Nanobody variants against a Corynebacterium DNA methylase adenine-specific domain-containing protein

Target sequence: MSFDTLQQEQARLARLYQETADKMRGQRDGVVVTPVEIVDFQIRAIKNQLATMGKTLADPDVRIIDPFGGTGIYTARLLQTSGLTPLQTTELYHFRLLVLELDETAALMAEVNLRTVHRQLTGVNPVKRVVHRVDTFTLTDEDIDRLFQEGWE

Starting nanobody, numbered sequentially along the chain: EVQLVESGGGLVRAGGSLRLSCAASLRSSNLIPYIMGWFRQDPGKEREFVAAILVSTDSTSYPDSVKGRFTISKDNARNAVYLQMNNLKPEDTAVYYCAVNVYDEEEDQFYQYWGQGTQVTVSS

A model of the two together, with the target as the first chain:
């Protein structure tokens, strides 16, 4: 699967999730901004904030927490646009990445999506689950540290 | 291909210590270990994660059940990984397996290899 095809599939999945959520709310309005464009703006902001600290995604003391992971499109895009080598991607994924999503369906989709991206970027499946079904607002710092150590397969 | 040989298991009293070793035989300079780890398994139970170490930066990960008592380390020159187990408890009794994740530079592929396991028995 090419990089562009993977981006298209992730955008499609995000739209399907949004459409399902909108049907549950019972109201619709037109939205002309695509999820990918919003995601790319957010990724640029994160990279700029890291740069003000003299850091990049490759720095081993940078941890990435996606506290509202949804179907994983944001974190997937972050990995795909990171510029990291396969080894750096594997290190970030296994030791420095945490995605939080309380909804069961979204969390399952996010884990599948992120495993697919890791395989595309590195050639192998990850050996750790990175998506956790938790309520972000209930977590202490100790809970977050524990979650980073969980999920090894 | 990669062959893993574990050693260092045995019988020890509660409160004692053991040091497990796992030597990886890499057949080619194109094979680069990147994550090494230890798992354990009791008969009839699922395999449990014990420790992981990143080869390039020495980042380590442990579950709460062993944190502070177990230490993973490595020797990159020998492609070996070690598990120092201190203050052993009867619930640490299990077969311990080493695992090595390898990147093949020539094929641009990642592989995971497992040892045959070594028995650790902790008596009260």
């Amino acid at each position: 699967m090419s990089f562009d095809t993977l981006q298209q599939e992730q955008a499609r999945l995000a739209r399907l999730y949004q459409e399902t959520a909108d049907k549950m709310r019972g109201q619709r309005d037109g939205v002309v901004v695509t999820p990918v464009e919003i995601v790319d703006f957010q990724i640029r902001a994160i990279k700029n904030q890291l740069a003000t600290m003299g850091k990049t995604l490759a720095d081993p003391d940078v941890r990435i927490i996606d506290p509202f992971g949804g179907t994983g499109i944001y974190t997937a895009r972050l990995l795909q646009t990171s510029g990291l080598t396969p080894l750096q991607t594997t290190e970030l994924y296994h030791f420095r990445l945490l995605v939080l999503e309380l909804d069961e369906t979204a969390a399952l989709m996010a884990e599948v999506n992120l495993r697919t991206v890791h395989r595309q970027l590195t050639g192998v499946n990850p050996v750790k689950r990175v998506v956790h079904r938790v309520d972000t607002f209930t977590l202490t710092d100790e809970d977050i540290d524990r979650l980073f150590q969980e999920g090894w397969e | 291909e990669v062959q893993l040989v574990e050693s260092g298991g045995g019988l020890v009293r509660a409160g004692g210590s053991l040091r497990l070793s796992c030597a990886a035989s890499l057949r080619s300079s194109n094979l680069i270990p990147y994550i090494m780890g230890w798992f354990r398994q009791d008969p009839g139970k699922e395999r449990e994660f014990v420790a992981a170490i990143l080869v390039s930066t020495d980042s380590t990960s442990y579950p709460d059940s062993v944190k502070g008592r177990f230490t993973i380390s490595k020797d990159n020159a020998r492609n070996a990984v070690y598990l120092q187990m201190n203050n052993l408890k009867p619930e640490d009794t299990a077969v311990y397996y080493c695992a090595v994740n390898v990147y093949d530079e020539e094929e641009d592929q990642f592989y995971q290899y497992w040892g045959q396991g070594t028995q650790v028995t902790v008596s009260s």

All structures and binding effects described here are computed predictions rather than measurements.

The first variant has valine in place of Ser59 and histidine in place of Ser61, both in CDR2, and it scores far below the starting design. In the parent, Ser59 rests against the target's Phe95, while Ser61 lies on the target's Trp152 and hydrogen-bonds to it and to Gln149. The variant has no reliable bound pose. A bulky histidine may not fit where serine makes those bonds, but the effects of the two substitutions cannot be separated.

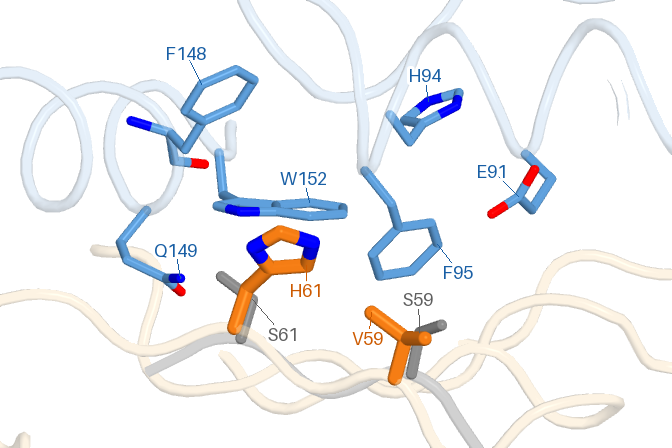
Valine at 59 and histidine at 61 near target Phe95, Gln149 and Trp152, with old side chains gray, new ones orange and target residues blue. Here and below, any dashes link polar atoms that lie close in one sampled model; the text counts only contacts that most of the models share.

Glutamine in place of Asp108 and tryptophan in place of Phe110, both in CDR3, are together expected to enhance affinity. Asp108 only grazes the target's Thr122, and the glutamine makes no lasting contact. Phe110 lies against target Pro86, Thr122 and Val124, whereas the tryptophan covers Val124 and Asn125, a stretch of loop that its broader ring may suit.

CDR1 changes partners too. Tyr34 leaves target Leu87 and Thr90 for Val124, and Ile35 trades Phe95 for Val127 and Trp152. The gain could come from either substitution or from this wider resettling. The variant becomes the parent, with both substitutions carried forward.

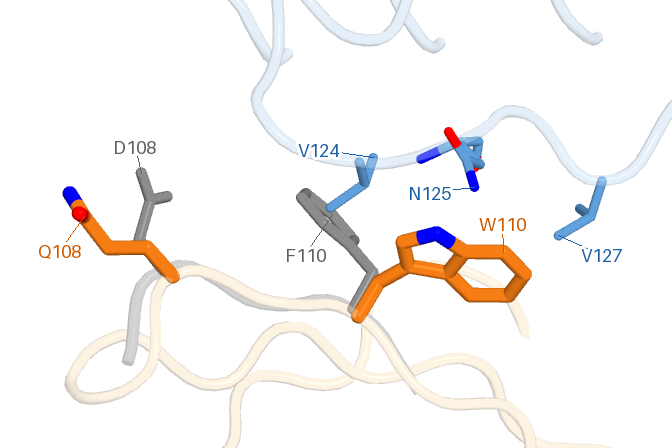
Tryptophan at 110 and glutamine at 108, with target Val124, Asn125 and Val127 and the old binder laid onto the new pose.

Isoleucine in place of Asn101, combined with valine in place of Trp110, comes out far behind in the prediction. These CDR3 positions meet the same target loop in the parent, Asn101 at Val127 and Trp110 at Val124 and Asn125. The variant cannot be placed on the target with confidence. Valine offers much less surface than tryptophan, and isoleucine lacks the polar amide of asparagine, so either could be responsible.

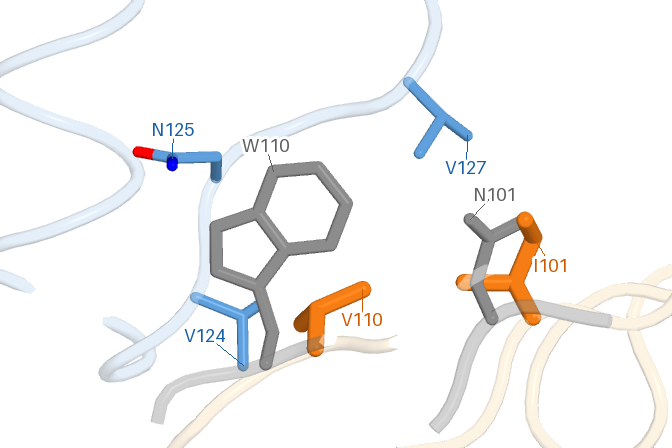
Isoleucine at 101 and valine at 110 beside target Val124, Asn125 and Val127.

A variant with valine in place of Ala52 and threonine in place of Ser61 is predicted to be strongly deleterious. Both CDR2 residues sit against the target's Trp152 in the parent, where Ser61 also touches Phe95 and hydrogen-bonds to Gln149 and Trp152. No dependable pose emerges. Threonine keeps a hydroxyl, but both new side chains branch close to the backbone, which suggests crowding around the target's tryptophan. The parent is kept.

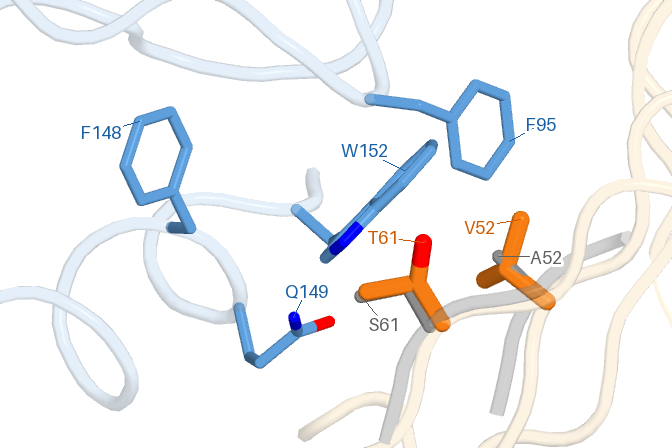
Valine at 52 and threonine at 61, laid onto the parent's pose, near target Phe95, Gln149 and Trp152.

Serine in place of Tyr34, in CDR1, is expected to reduce affinity sharply. The parent's tyrosine lies against the target's Val124, and the serine variant has no well-defined binding position. Serine retains a hydroxyl but has neither the ring nor the reach of tyrosine, so the likely cost is nonpolar cover for that valine.

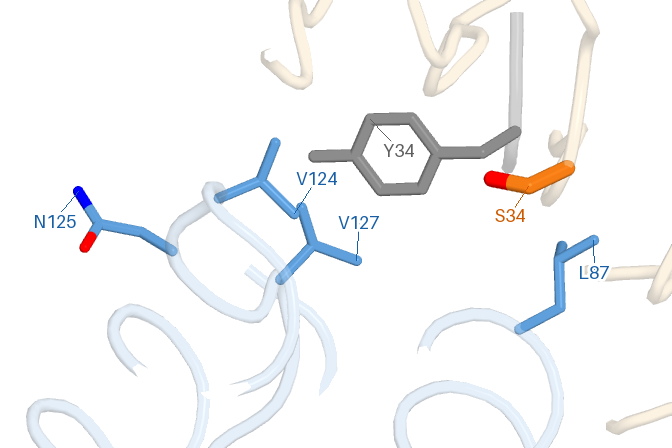
Serine at 34 with target Leu87, Val124, Asn125 and Val127.

With valine in place of Ile35 and tyrosine in place of Trp110, the design scores far below the parent. Ile35, in CDR1, touches target His94, Val127 and Trp152, while Trp110 covers Val124 and Asn125. Both substitutions are conservative, yet the modelled complex becomes unreliable. Each makes a side chain smaller and may loosen the fit, though this pairing does not show whether tyrosine alone would be tolerated.

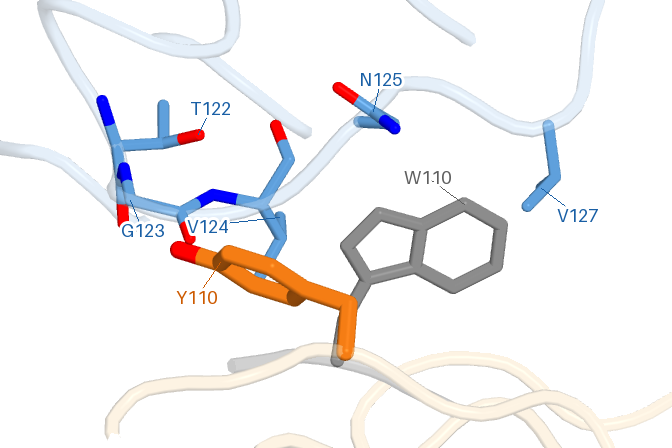
Tyrosine at 110, laid onto the parent's pose, by the target stretch from Thr122 to Val127.

Asparagine in place of Ala52 and valine in place of Leu54, both in CDR2, are jointly predicted to be highly deleterious. In the parent, Ala52 meets the target's Trp152, and Leu54 lies across Glu91 and Phe95 on a target helix. The variant's pose is too uncertain to read contacts from. Asparagine may be too large for the alanine's site, as valine may have been, and the shorter side chain at 54 may fit the helix poorly.

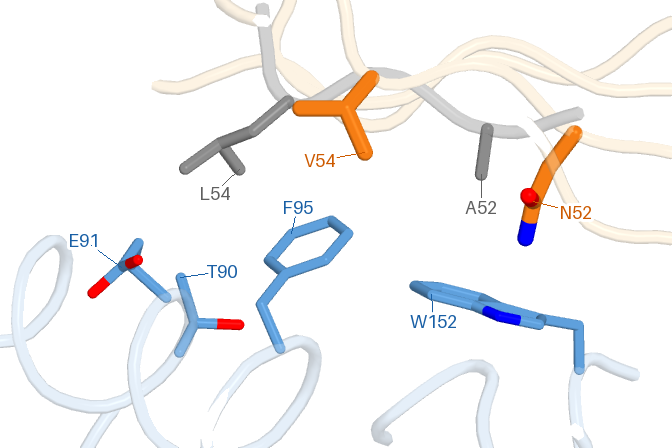
Asparagine at 52 and valine at 54 near target Glu91, Phe95 and Trp152.

Leucine in place of Asn101, as a single substitution, comes out far behind the parent. The asparagine touches the target's Val127, and with leucine no trustworthy pose is found. The contact does not explain this, since a valine should welcome a nonpolar neighbor. Given that the variant carrying isoleucine here also fared badly, one possibility is that the amide helps hold CDR3 in shape.

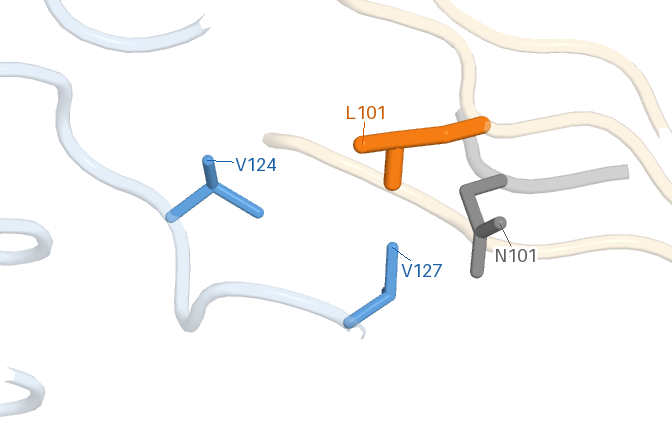
Leucine at 101 next to target Val124 and Val127.

Valine in place of Trp110, now on its own, is expected to reduce affinity greatly. The parent's indole ring spans target Val124 and Asn125, and without it the binding position is unresolved. This substitution is therefore enough for a large predicted loss, without the isoleucine at 101 that accompanied it earlier. A short, branched side chain probably cannot cover the same length of loop.

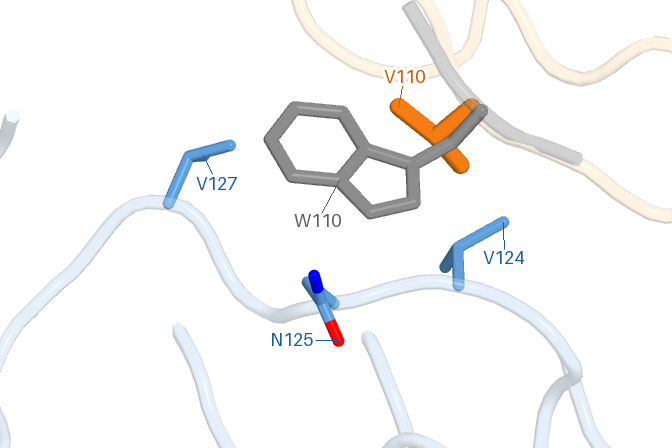
Valine at 110, laid onto the parent's pose, with target Val124, Asn125 and Val127.

Asparagine in place of Gln108 scores above the parent. The glutamine has no persistent partner on the target, and the asparagine, the same amide on a shorter stem, just brushes Gly123. So light a contact hardly accounts for the gain, which may instead reflect a more favorable CDR3 conformation. Asn108 joins Trp110 in the new parent.

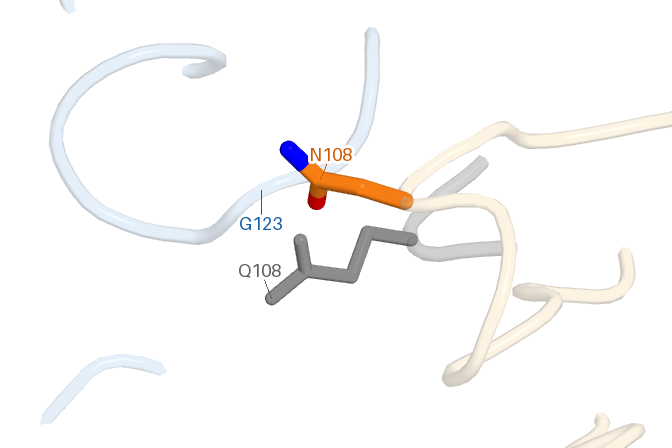
Asparagine at 108 near target Gly123.

On this parent, valine in place of Trp110 is predicted to be strongly deleterious. The tryptophan still rests on target Val124 and Asn125, and the valine variant again lacks a credible pose. The nearby Asn108 evidently does not make up for losing the large ring.

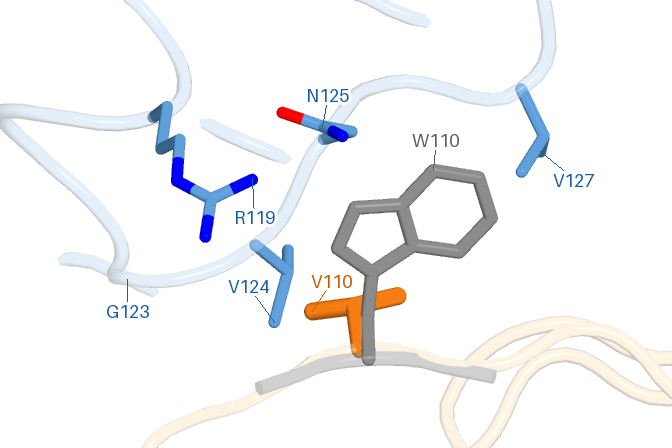
Valine at 110, laid onto the parent's pose, with target Arg119, Gly123, Val124, Asn125 and Val127.

Serine in place of Tyr34, made in the Asn108 background, scores far below the parent. Here the tyrosine both touches the target's Val124 and hydrogen-bonds to the backbone of Asn125. The variant cannot be positioned reliably. Serine is presumably too short to supply either the packing or the bond.

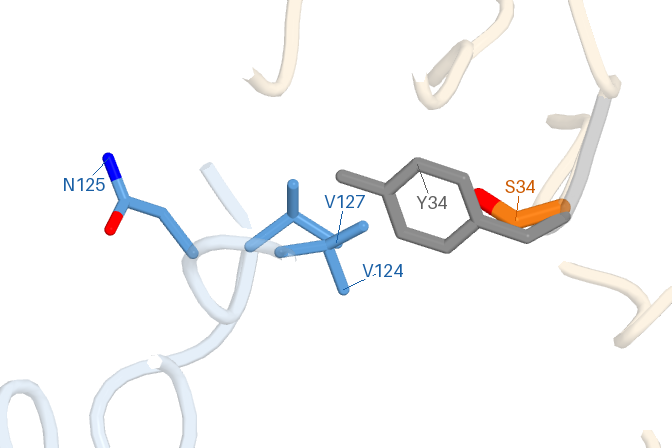
Serine at 34, laid onto the parent's pose, beside target Val124, Asn125 and Val127.

Valine in place of Ile35, without a second substitution, comes out far behind in the prediction. Isoleucine reaches His94 on a target helix as well as Val127 and Trp152 in the target's loops, whereas valine keeps only Val127. The side chains differ by a single carbon, and that extra length appears to let isoleucine bridge separate parts of the site. This may also have contributed to the earlier loss in combination with tyrosine at 110.

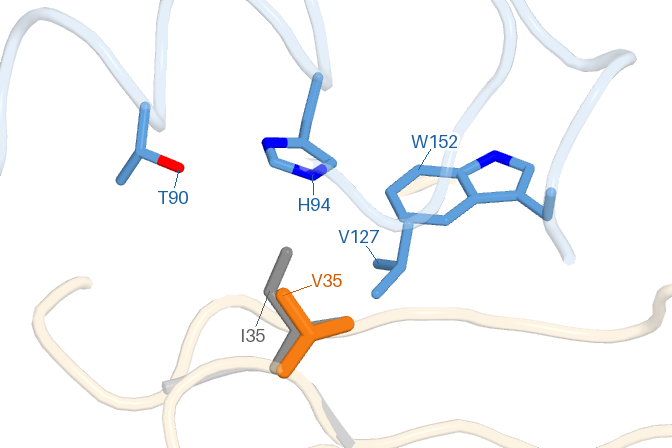
Valine at 35 among target Thr90, His94, Val127 and Trp152.

Arginine in place of Ser59, in CDR2, is predicted to be beneficial. The parent's serine hydrogen-bonds to the target's Glu91 and touches Phe95. Arginine keeps the Phe95 contact, forms a salt bridge with Glu91 and reaches far enough to hydrogen-bond to the backbone of Pro60. It also lies against the target's Arg96, which brings two positive charges close together. The salt bridge and added contacts seem to outweigh that repulsion, and Arg59 is carried into the new parent.

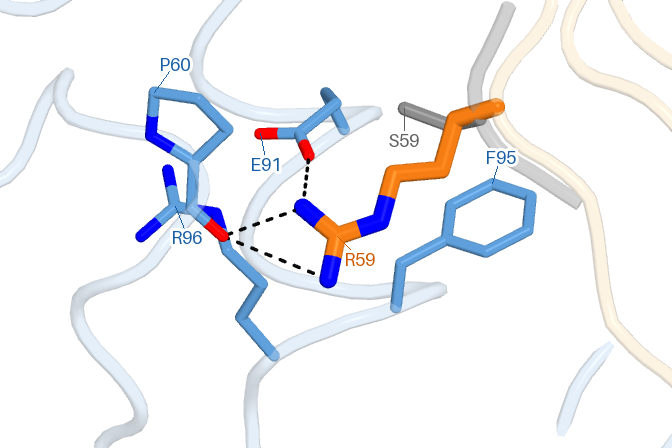
Arginine at 59 with target Pro60, Glu91, Phe95 and Arg96.

With Arg59 present, serine in place of Tyr34 is expected to reduce affinity severely. The parent's tyrosine still meets the target's Val124 and the backbone of Asn125, and the variant once more has no convincing pose. The added CDR2 contacts lie on another part of the site and apparently cannot substitute for this hold on the loop.

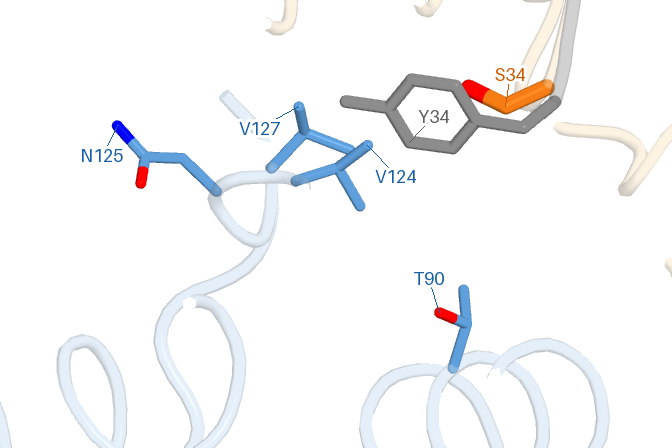
Serine at 34, laid onto the parent's pose, with target Thr90, Val124, Asn125 and Val127.

Isoleucine in place of Leu54 scores far below the parent. Leucine lies against the target's Glu91 and Phe95, and its isomer leaves the bound pose in doubt. Size and hydrophobicity are essentially unchanged, so shape is the likely cause. Isoleucine branches next to the backbone, as does the valine tried here earlier, and this may disturb CDR2 or its fit against the helix.

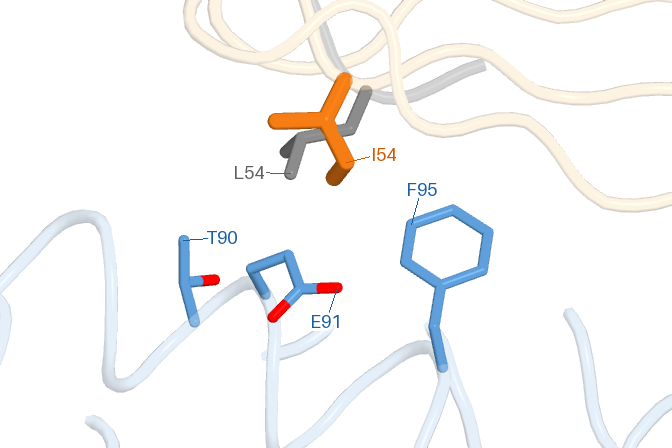
Isoleucine at 54 beside target Thr90, Glu91 and Phe95.

The best design overall is thus the parent carrying Arg59, Asn108 and Trp110. It scores far above the starting nanobody, and its interface is predicted with confidence.

Final sequence: EVQLVESGGGLVRAGGSLRLSCAASLRSSNLIPYIMGWFRQDPGKEREFVAAILVSTDRTSYPDSVKGRFTISKDNARNAVYLQMNNLKPEDTAVYYCAVNVYDEEENQWYQYWGQGTQVTVSS

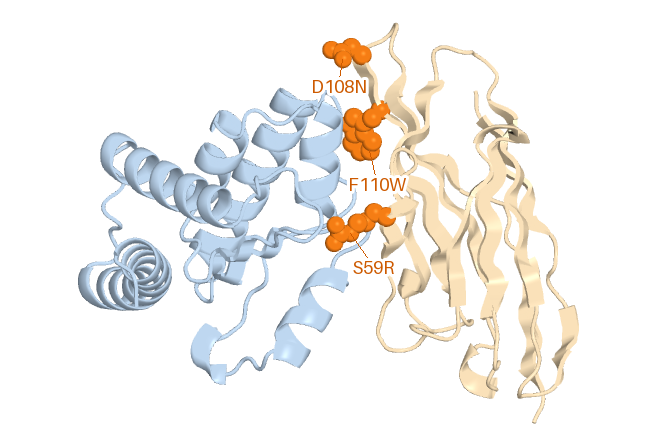
The whole final complex, with the target pale blue, the binder pale orange and side chains that differ from the start as orange spheres.

The predictions favor a binder that covers the target's Val124–Asn125 loop with large aromatic side chains able to hydrogen-bond. In the final model, Tyr34 and Trp110 both pack on Val124 and bond to Asn125, with the binder's Tyr103 alongside on Gly123 and Val124. Asparagine is preferred to leucine at 101, next to target Val127, and to glutamine at 108, where the final model shows the binder's backbone bonding to target Arg119.

On the helix bearing the target's Glu91, His94 and Phe95, the predictions favor isoleucine at 35, leucine at 54 and a long, positive arginine at 59 that pairs with the glutamate. The target's Trp152 is surrounded by the binder's Ile35, framework Phe39 and Phe49, and the small Ala52 and Ser61, with the serine also bonding to target Gln149. Keeping 52 and 61 small looks prudent, although they were changed only in pairs of substitutions.

The changes to avoid, by these predictions, are small side chains at 34 or 110, a shorter one at 35, an aliphatic one at 101 and branching next to the backbone at 54. Even conservative substitutions at 35 and 54 carry large predicted costs, so exact shape appears to matter at this site as well as chemistry.